# Antibody mutations at the surface of a phage tail assembly protein

The antibody Fv examined here covers a mixed surface on a phage tail assembly protein from Xanthomonadaceae. Its heavy chain lies across a largely hydrophobic patch formed by strand residues, a long loop and the adjoining helix, while its light chain reaches nearby arginines.

Target sequence: MNRLTVEGTLKHGLTLEGQAQKDFVLREALAEDLFAAEGDASPDRPMTFRSALLARQLVSLGTYTGPFTLAMIGKLRAADITVLMNKQRELDALGEDEQPGSETA

Starting Fv: VH: QVQLVQSGAEVKKPGSSVKVSCKASGGSIKKYAYHWVRQAPGQGLEWMGGIVKIFDVADYNQRFKGRVTITADESTSTAYMELSSLRSEDTAVYYCARTPTPLGGSSGFGYWGQGTLVTVSS VL: DIVMTQTPLSLSVTPGQPASISCRSSQSLLYNDRETLLHWYLQKPGQSPQLLIYFASKRFSGVPDRFSGSGSGTDFTLKISRVEAEDVGVYYCMQSVQLPFTFGQGTKLEIK

Backbone model:
Amino acid sequence: MNRLTVEGTLKHGLTLEGQAQKDFVLREALAEDLFAAEGDASPDRPMTFRSALLARQLVSLGTYTGPFTLAMIGKLRAADITVLMNKQRELDALGEDEQPGSETA
Amino acid sequence: QVQLVQSGAEVKKPGSSVKVSCKASGGSIKKYAYHWVRQAPGQGLEWMGGIVKIFDVADYNQRFKGRVTITADESTSTAYMELSSLRSEDTAVYYCARTPTPLGGSSGFGYWGQGTLVTVSS
Amino acid sequence: DIVMTQTPLSLSVTPGQPASISCRSSQSLLYNDRETLLHWYLQKPGQSPQLLIYFASKRFSGVPDRFSGSGSGTDFTLKISRVEAEDVGVYYCMQSVQLPFTFGQGTKLEIK
């Protein structure tokens, strides 16, 4: 069964042949994504850790469908990271309150 | 109509460096991901690294840590792979490869260069 | 690293007969509950590799329909329904779900 996803649009994105790549799909994190992100970055560095987690949650950015890496997240402008982190928080809230069929029978 | 044309064969001494070029026809190099794969004589394929130019990020197989540099020149539509501190076990055919679409490496390597033989001998 | 294990490493087939090549990965190749990032290549003698199958089961442009891919998770199969002389070469599976990308050891297909 597919995980929860959200769509969004970056403020700046990345430019490809004069066209901004701004639309993204972000999926809900599983516990395994958290464990893997700890391998990429220390949880004691929250911005880096959350960025490593974003790399594992990104499904697509424009026409690019992955794989995403922490280095790639680091190339985005700070305003775009804020957009992604807000969507990451939105997914966390959906998973807690409106998780279809997984917590409520 | 995508063609990837690589630079010619090279003979190198141990300890030197080699830089292999891969010229892409038929499109902007920024749109796609470009990868380098090598094949030692009689051996299988080994991914060396790749560049996703839209991010301007190159990532490498850690087995080559510090010896491989992958770049791309958008103005000439040419990708490069430089391997330093050459050893005899680096004798191989080096291939460049491109994804079939801007989907990165997720859809495999749809187009391959003809290969460049690099021979490392004293 | 994800280890890709191919079996058999060598295969002799009478023309017109089917062939089957297995590829096993050390972890799931399902990416984001969307696609399985497993690809098959053929390297004919003296040639560069060429993509046959991507996303485990999709034929690349120009690939004959006698080639098919199947499998999910960690177990994958490439099938050739009727082997032809031009199918001779070495077949490789590759995963692109995480870096570094890794290939199987290869399966050499020969005509009996």

Residues are numbered sequentially along each chain, not by an antibody convention. All structures and binding effects are computed, and none is measured. Each step mutates the running best, initially the starting Fv, and is compared with it. Only improvements are carried forward.

## Step 1: heavy-chain G105Y and light-chain D33L

Heavy-chain G105, in CDR-H3, grazes target G66. Light-chain D33, in CDR-L1, forms a salt bridge with target R3 and hydrogen-bonds to its backbone. After G105Y and D33L, the modelled interface is plausibly less stable. No reliable pose emerges. Leucine cannot keep the salt bridge, but either mutation could be responsible.

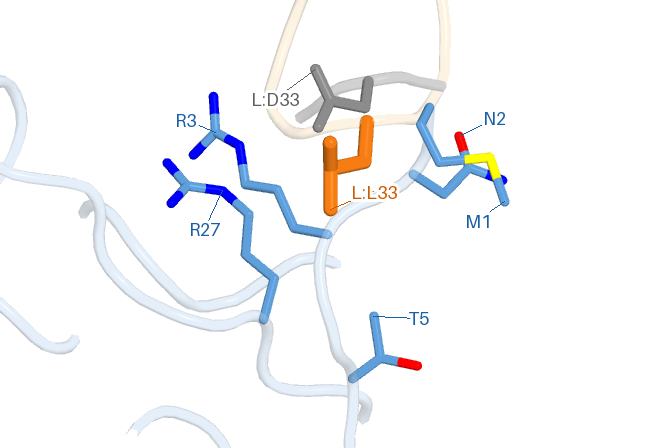
Light-chain D33L, overlaid on the earlier pose, with the old side chain gray, the new one orange and target M1, N2, R3, T5 and R27 blue. Dashes in these pictures mark polar contacts in a single prediction; the text goes by what most predictions agree on, which may be fewer bonds.

## Step 2: heavy-chain G105M

G105M alone replaces the glycine beside target G66 with a long, flexible side chain. It makes for a far worse predicted binder. The complex cannot be placed confidently; the loop may not accommodate methionine in this sequence background.

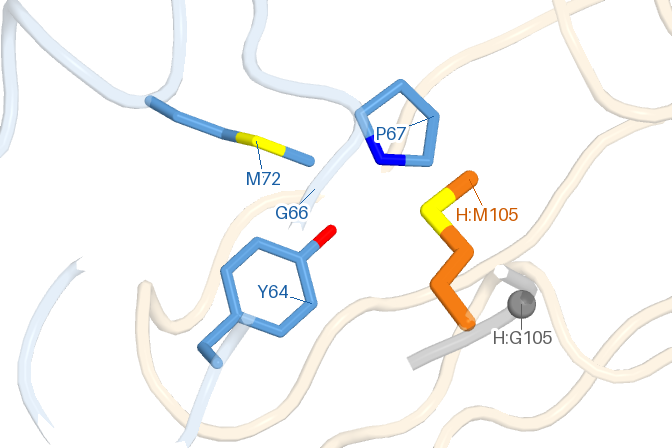
Heavy-chain G105M with target Y64, G66, P67 and M72.

## Step 3: heavy-chain V57I

Heavy-chain V57, in CDR-H2, rests against A71, M72 and K75 of the target helix. After V57I, predicted binding deteriorates sharply. The new geometry is uncertain, but such a cost for one added carbon suggests a tight fit.

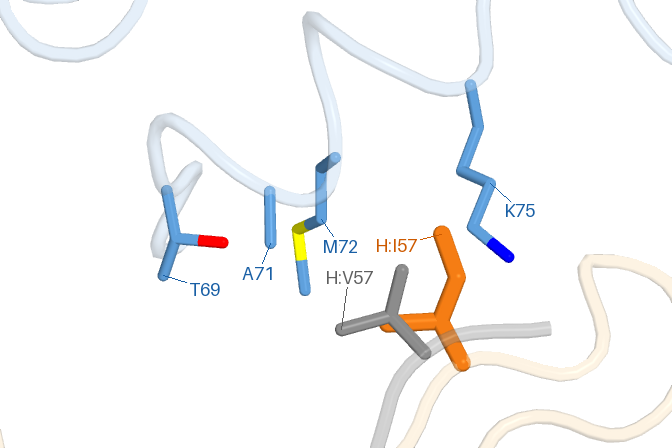
Heavy-chain V57I, overlaid on the earlier pose, with target T69, A71, M72 and K75.

## Step 4: heavy-chain V57Y

V57Y puts an aromatic ring at the same helix-facing position. The modelled interface is plausibly much less stable. No dependable pose results, and crowding is again a reasonable inference.

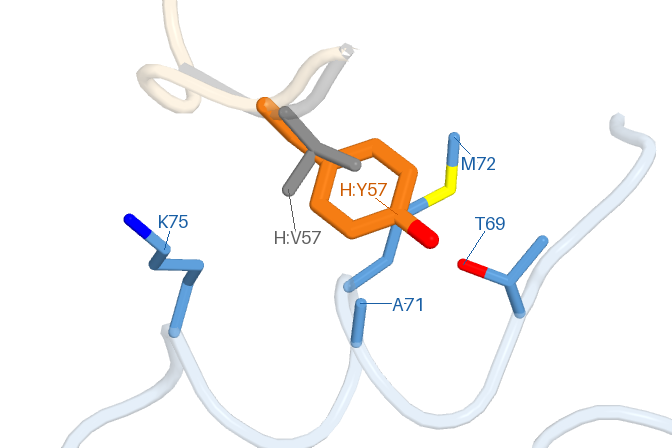
Heavy-chain V57Y, overlaid on the earlier pose, with target T69, A71, M72 and K75.

## Step 5: heavy-chain V52L and I54M

In CDR-H2, heavy-chain V52 touches target Y64 and M72, and heavy-chain I54 touches target L14 and L16. Together, V52L and I54M make for a far worse predicted binder. The new contacts are unresolved. Both positions stay hydrophobic, so shape probably matters, although the two effects cannot be separated.

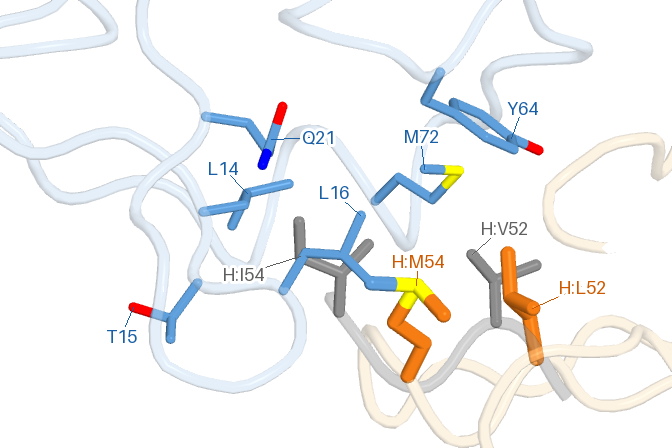
Heavy-chain V52L and I54M with target L14, L16, Y64 and M72.

## Step 6: heavy-chain K31L

Heavy-chain K31, in CDR-H1, leans on target L16. After K31L, predicted binding remains comparable, and lysine stays. Leucine finds no lasting contact, and the heavy-chain L103 backbone loses its hydrogen bond to target T65. Neither original interaction appears decisive here.

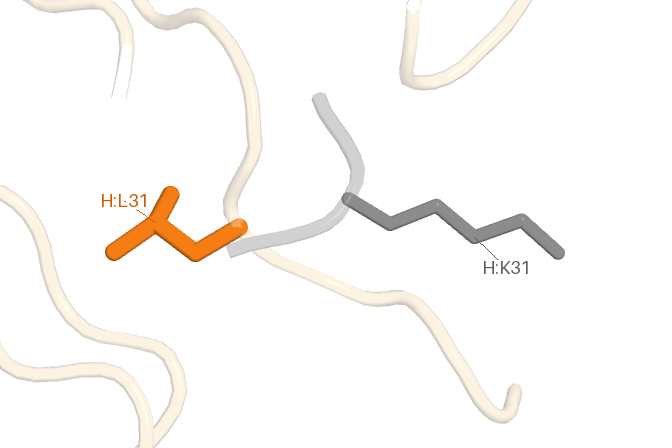
Heavy-chain K31L, with the old binder overlaid on the new pose and no target residue near enough to draw.

## Step 7: heavy-chain F55A

Heavy-chain F55, in CDR-H2, nestles among target L14, L61, Y64, F68 and M72. After F55A, the modelled interface is plausibly far less stable. No convincing pose remains, probably because a methyl group cannot replace a ring that bridges strand, loop and helix.

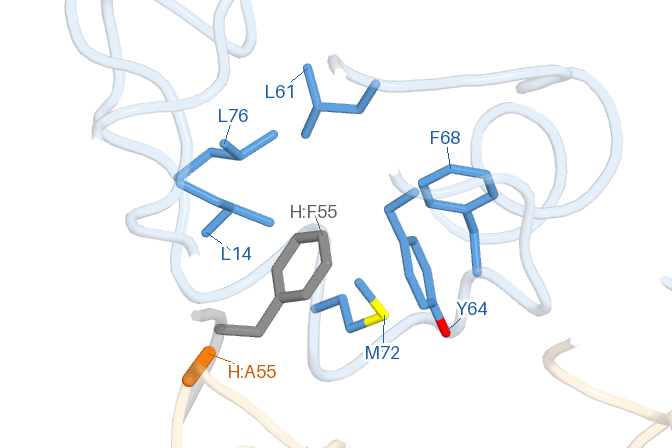
Heavy-chain F55A with target L14, L61, Y64, F68, M72 and L76.

## Step 8: heavy-chain I54F

I54F enlarges the side chain lying on target L14 and L16. It makes for a better predicted binder and enters the running best. Phenylalanine keeps these contacts and reaches target Q21, suggesting that a flat ring covers the strand surface more fully.

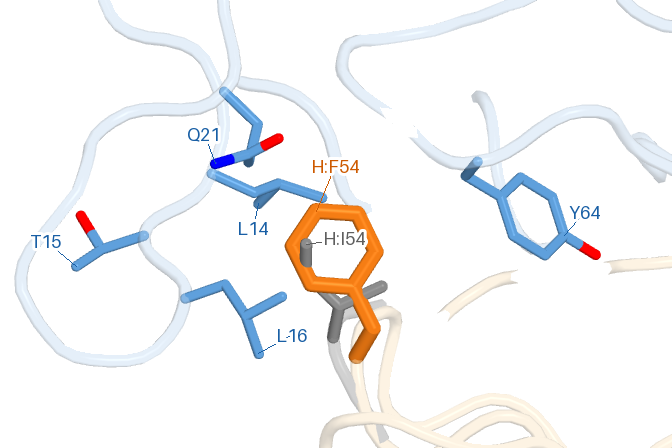
Heavy-chain I54F with target L14, T15, L16, Q21 and Y64.

## Step 9: heavy-chain V57W

V57W exchanges the valine against target A71, M72 and K75 for the bulkiest side chain. Predicted binding deteriorates severely. The pose is uncertain, but the result fits a shortage of room beside the helix.

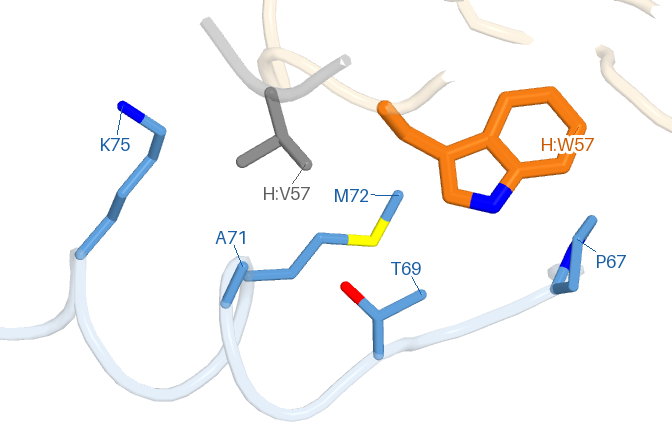
Heavy-chain V57W with target P67, T69, A71, M72 and K75.

## Step 10: heavy-chain V57E

V57E introduces a negative charge where valine meets target A71, M72 and K75. The modelled interface is plausibly much less stable. No trustworthy pose supports a salt bridge with the target lysine. Glutamate probably adds the cost of burying a charge to that of excess length.

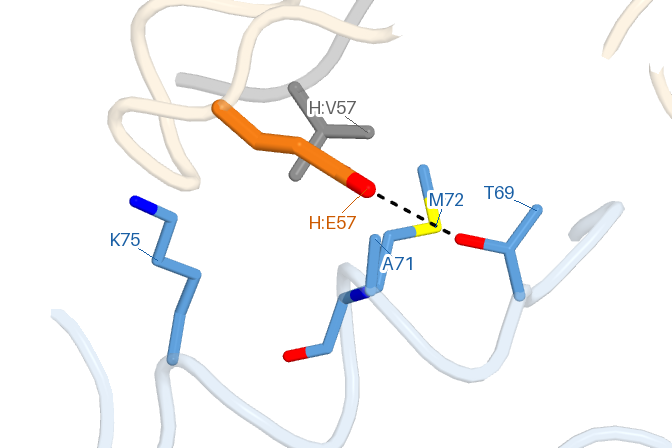
Heavy-chain V57E with target T69, A71, M72 and K75.

## Step 11: heavy-chain D56T and S106G

Through their backbones, heavy-chain D56 in CDR-H2 hydrogen-bonds to target K75, and heavy-chain S106 in CDR-H3 to the backbone of target G66. D56T and S106G make for a worse predicted binder. Glycine preserves its bond, whereas threonine only brushes target K75. Light-chain Y31 gains contact with target G66, but heavy-chain K30 loses its hydrogen bond to the target T15 backbone. Lost bonds or a looser loop could explain the decline, with neither mutation isolated.

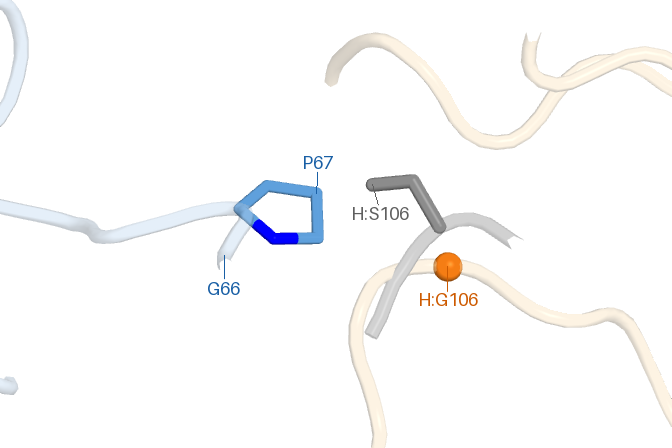
Heavy-chain S106G with target G66 and P67.

## Step 12: heavy-chain F54Y and light-chain F101Y

Heavy-chain F54 covers target L14, L16 and Q21, while light-chain F101, in CDR-L3, meets target P67. After F54Y and F101Y, predicted binding deteriorates greatly. Neither tyrosine can be placed reliably. A hydroxyl buried without a partner, at either site, is a possible cause.

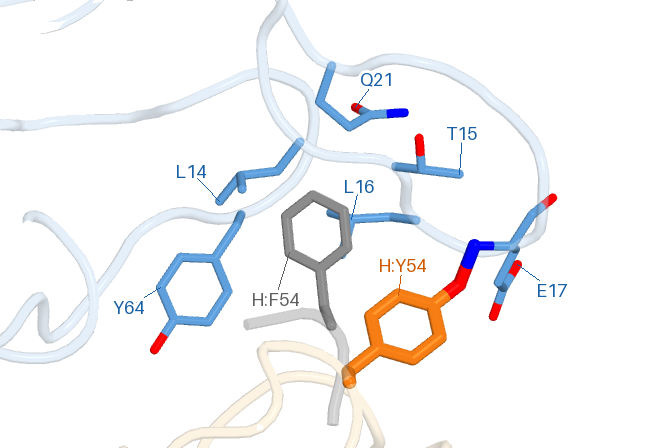
Heavy-chain F54Y with target L14, L16, E17, Q21 and Y64.

## Step 13: heavy-chain G104H

Heavy-chain G104, in CDR-H3, scarcely reaches target T65. After G104H, the modelled interface is plausibly more stable, and the mutation is kept. Histidine lies against target T65, and heavy-chain S106 gains contact with target P67. Closer packing along this loop apparently outweighs losses elsewhere: heavy-chain K31 leaves target E17, light-chain N32 leaves target V59, and light-chain D33 gives up its hydrogen bond to the target R3 backbone.

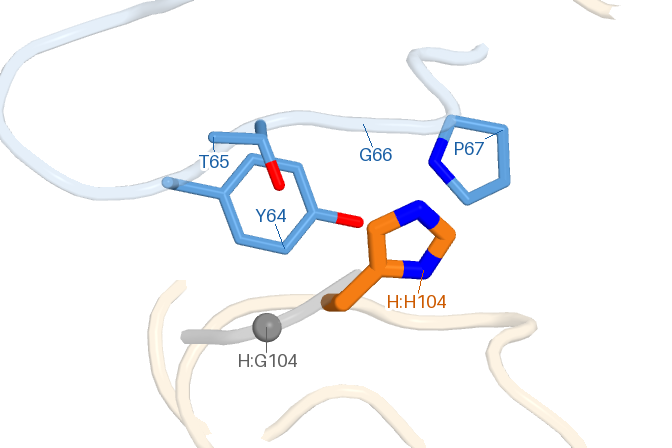
Heavy-chain G104H with target Y64, T65, G66 and P67.

## Step 14: heavy-chain G105M

Heavy-chain G105 now shares a backbone hydrogen bond with target G66. Here G105M makes for a better predicted binder and is carried forward. Methionine spreads over target P67, T69 and M72. Heavy-chain D59 gains a hydrogen bond to target T69, and heavy-chain F55 and L103 reach target L16 and E17, respectively. Heavy-chain K30 releases target T15 and L16, and heavy-chain V52 leaves target Y64.

The same mutation fares far worse in step 2, where heavy-chain I54F and G104H are absent. The adjacent histidine may orient the loop so that methionine fits, although a contribution from I54F cannot be excluded.

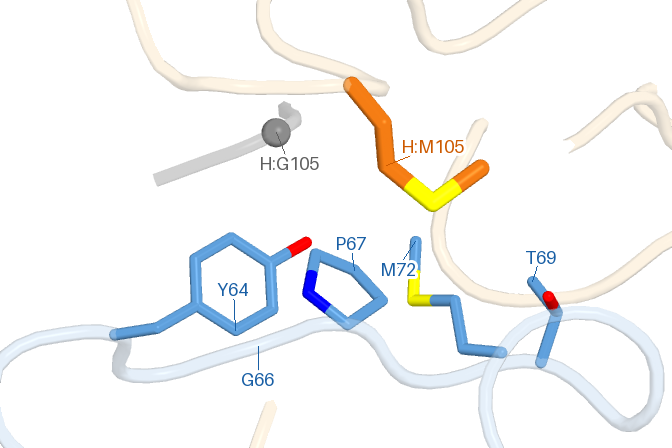
Heavy-chain G105M with target Y64, G66, P67, T69 and M72.

## Step 15: heavy-chain V57A and light-chain R34Y

Heavy-chain V57 still touches target A71, M72 and K75. Light-chain R34, in CDR-L1, now rests on target T65 and hydrogen-bonds to its backbone. After V57A and R34Y, predicted binding improves, and both are kept. Alanine retains target A71 and M72, while tyrosine makes no persistent contact. Heavy-chain K30 regains target T15 and L16, and heavy-chain K31 also meets that leucine. Heavy-chain F55 and L103 lose their newly gained contacts, and light-chain Y31 leaves target G66. Relief of crowding would fit every substitution at heavy-chain position 57, but the gain belongs to the pair.

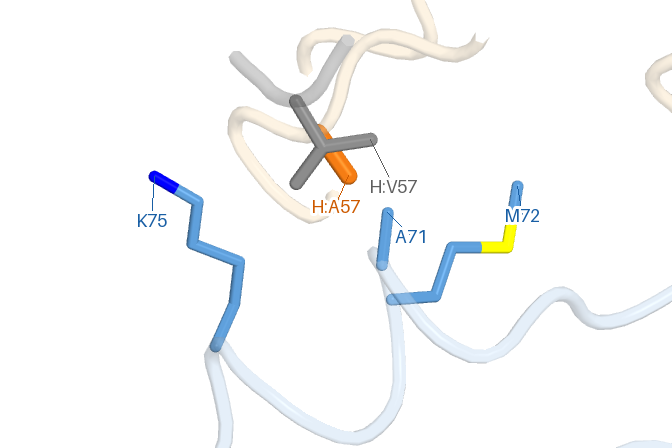
Heavy-chain V57A with target A71, M72 and K75.

## The combined mutations

The best design overall carries heavy-chain I54F, V57A, G104H and G105M with light-chain R34Y. It is predicted to bind far better than the starting Fv, and its interface is modelled with confidence.

Final Fv: VH: QVQLVQSGAEVKKPGSSVKVSCKASGGSIKKYAYHWVRQAPGQGLEWMGGIVKFFDAADYNQRFKGRVTITADESTSTAYMELSSLRSEDTAVYYCARTPTPLHMSSGFGYWGQGTLVTVSS VL: DIVMTQTPLSLSVTPGQPASISCRSSQSLLYNDYETLLHWYLQKPGQSPQLLIYFASKRFSGVPDRFSGSGSGTDFTLKISRVEAEDVGVYYCMQSVQLPFTFGQGTKLEIK

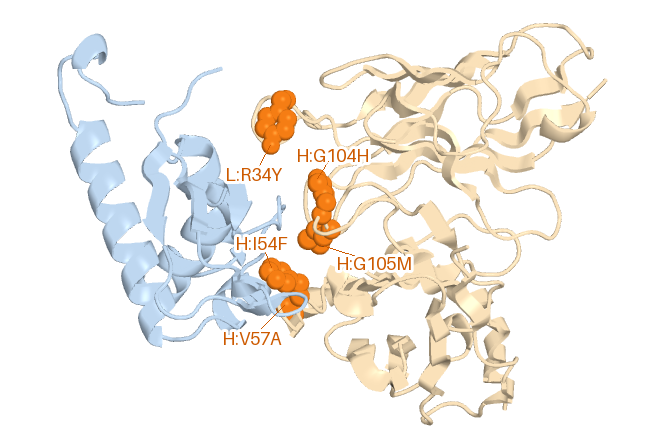
The whole final complex, with the target pale blue, the binder pale orange and side chains that differ from the start as orange spheres.

The predictions favor an aromatic core in CDR-H2. Heavy-chain F55 sits among target L14, Y64, F68 and M72, while heavy-chain F54 covers target L14, L16, Q21 and Y64. Beside the helix, they favor a small residue, valine or alanine, at heavy-chain position 57.

Along the target loop, they favor backbone pairing supported by side-chain packing. Heavy-chain L103 hydrogen-bonds to target T65, and heavy-chain H104 and M105 to target G66, with the methionine lying on target P67 and T69. Polar contacts complete the site: heavy-chain K30, K31, D56 and D59 engage target T15, E17, K75 and T69, respectively, and light-chain N32 and D33 engage target R27 and R3.

The predictions disfavor removing the heavy-chain F55 ring, exceeding valine's size at heavy-chain position 57, and introducing heavy-chain G105M into the unchanged starting sequence. Paired mutations give less direct warnings against reshaping heavy-chain V52, adding hydroxyls to interface phenylalanines, and replacing heavy-chain D56 and S106 or the salt-bridging light-chain D33.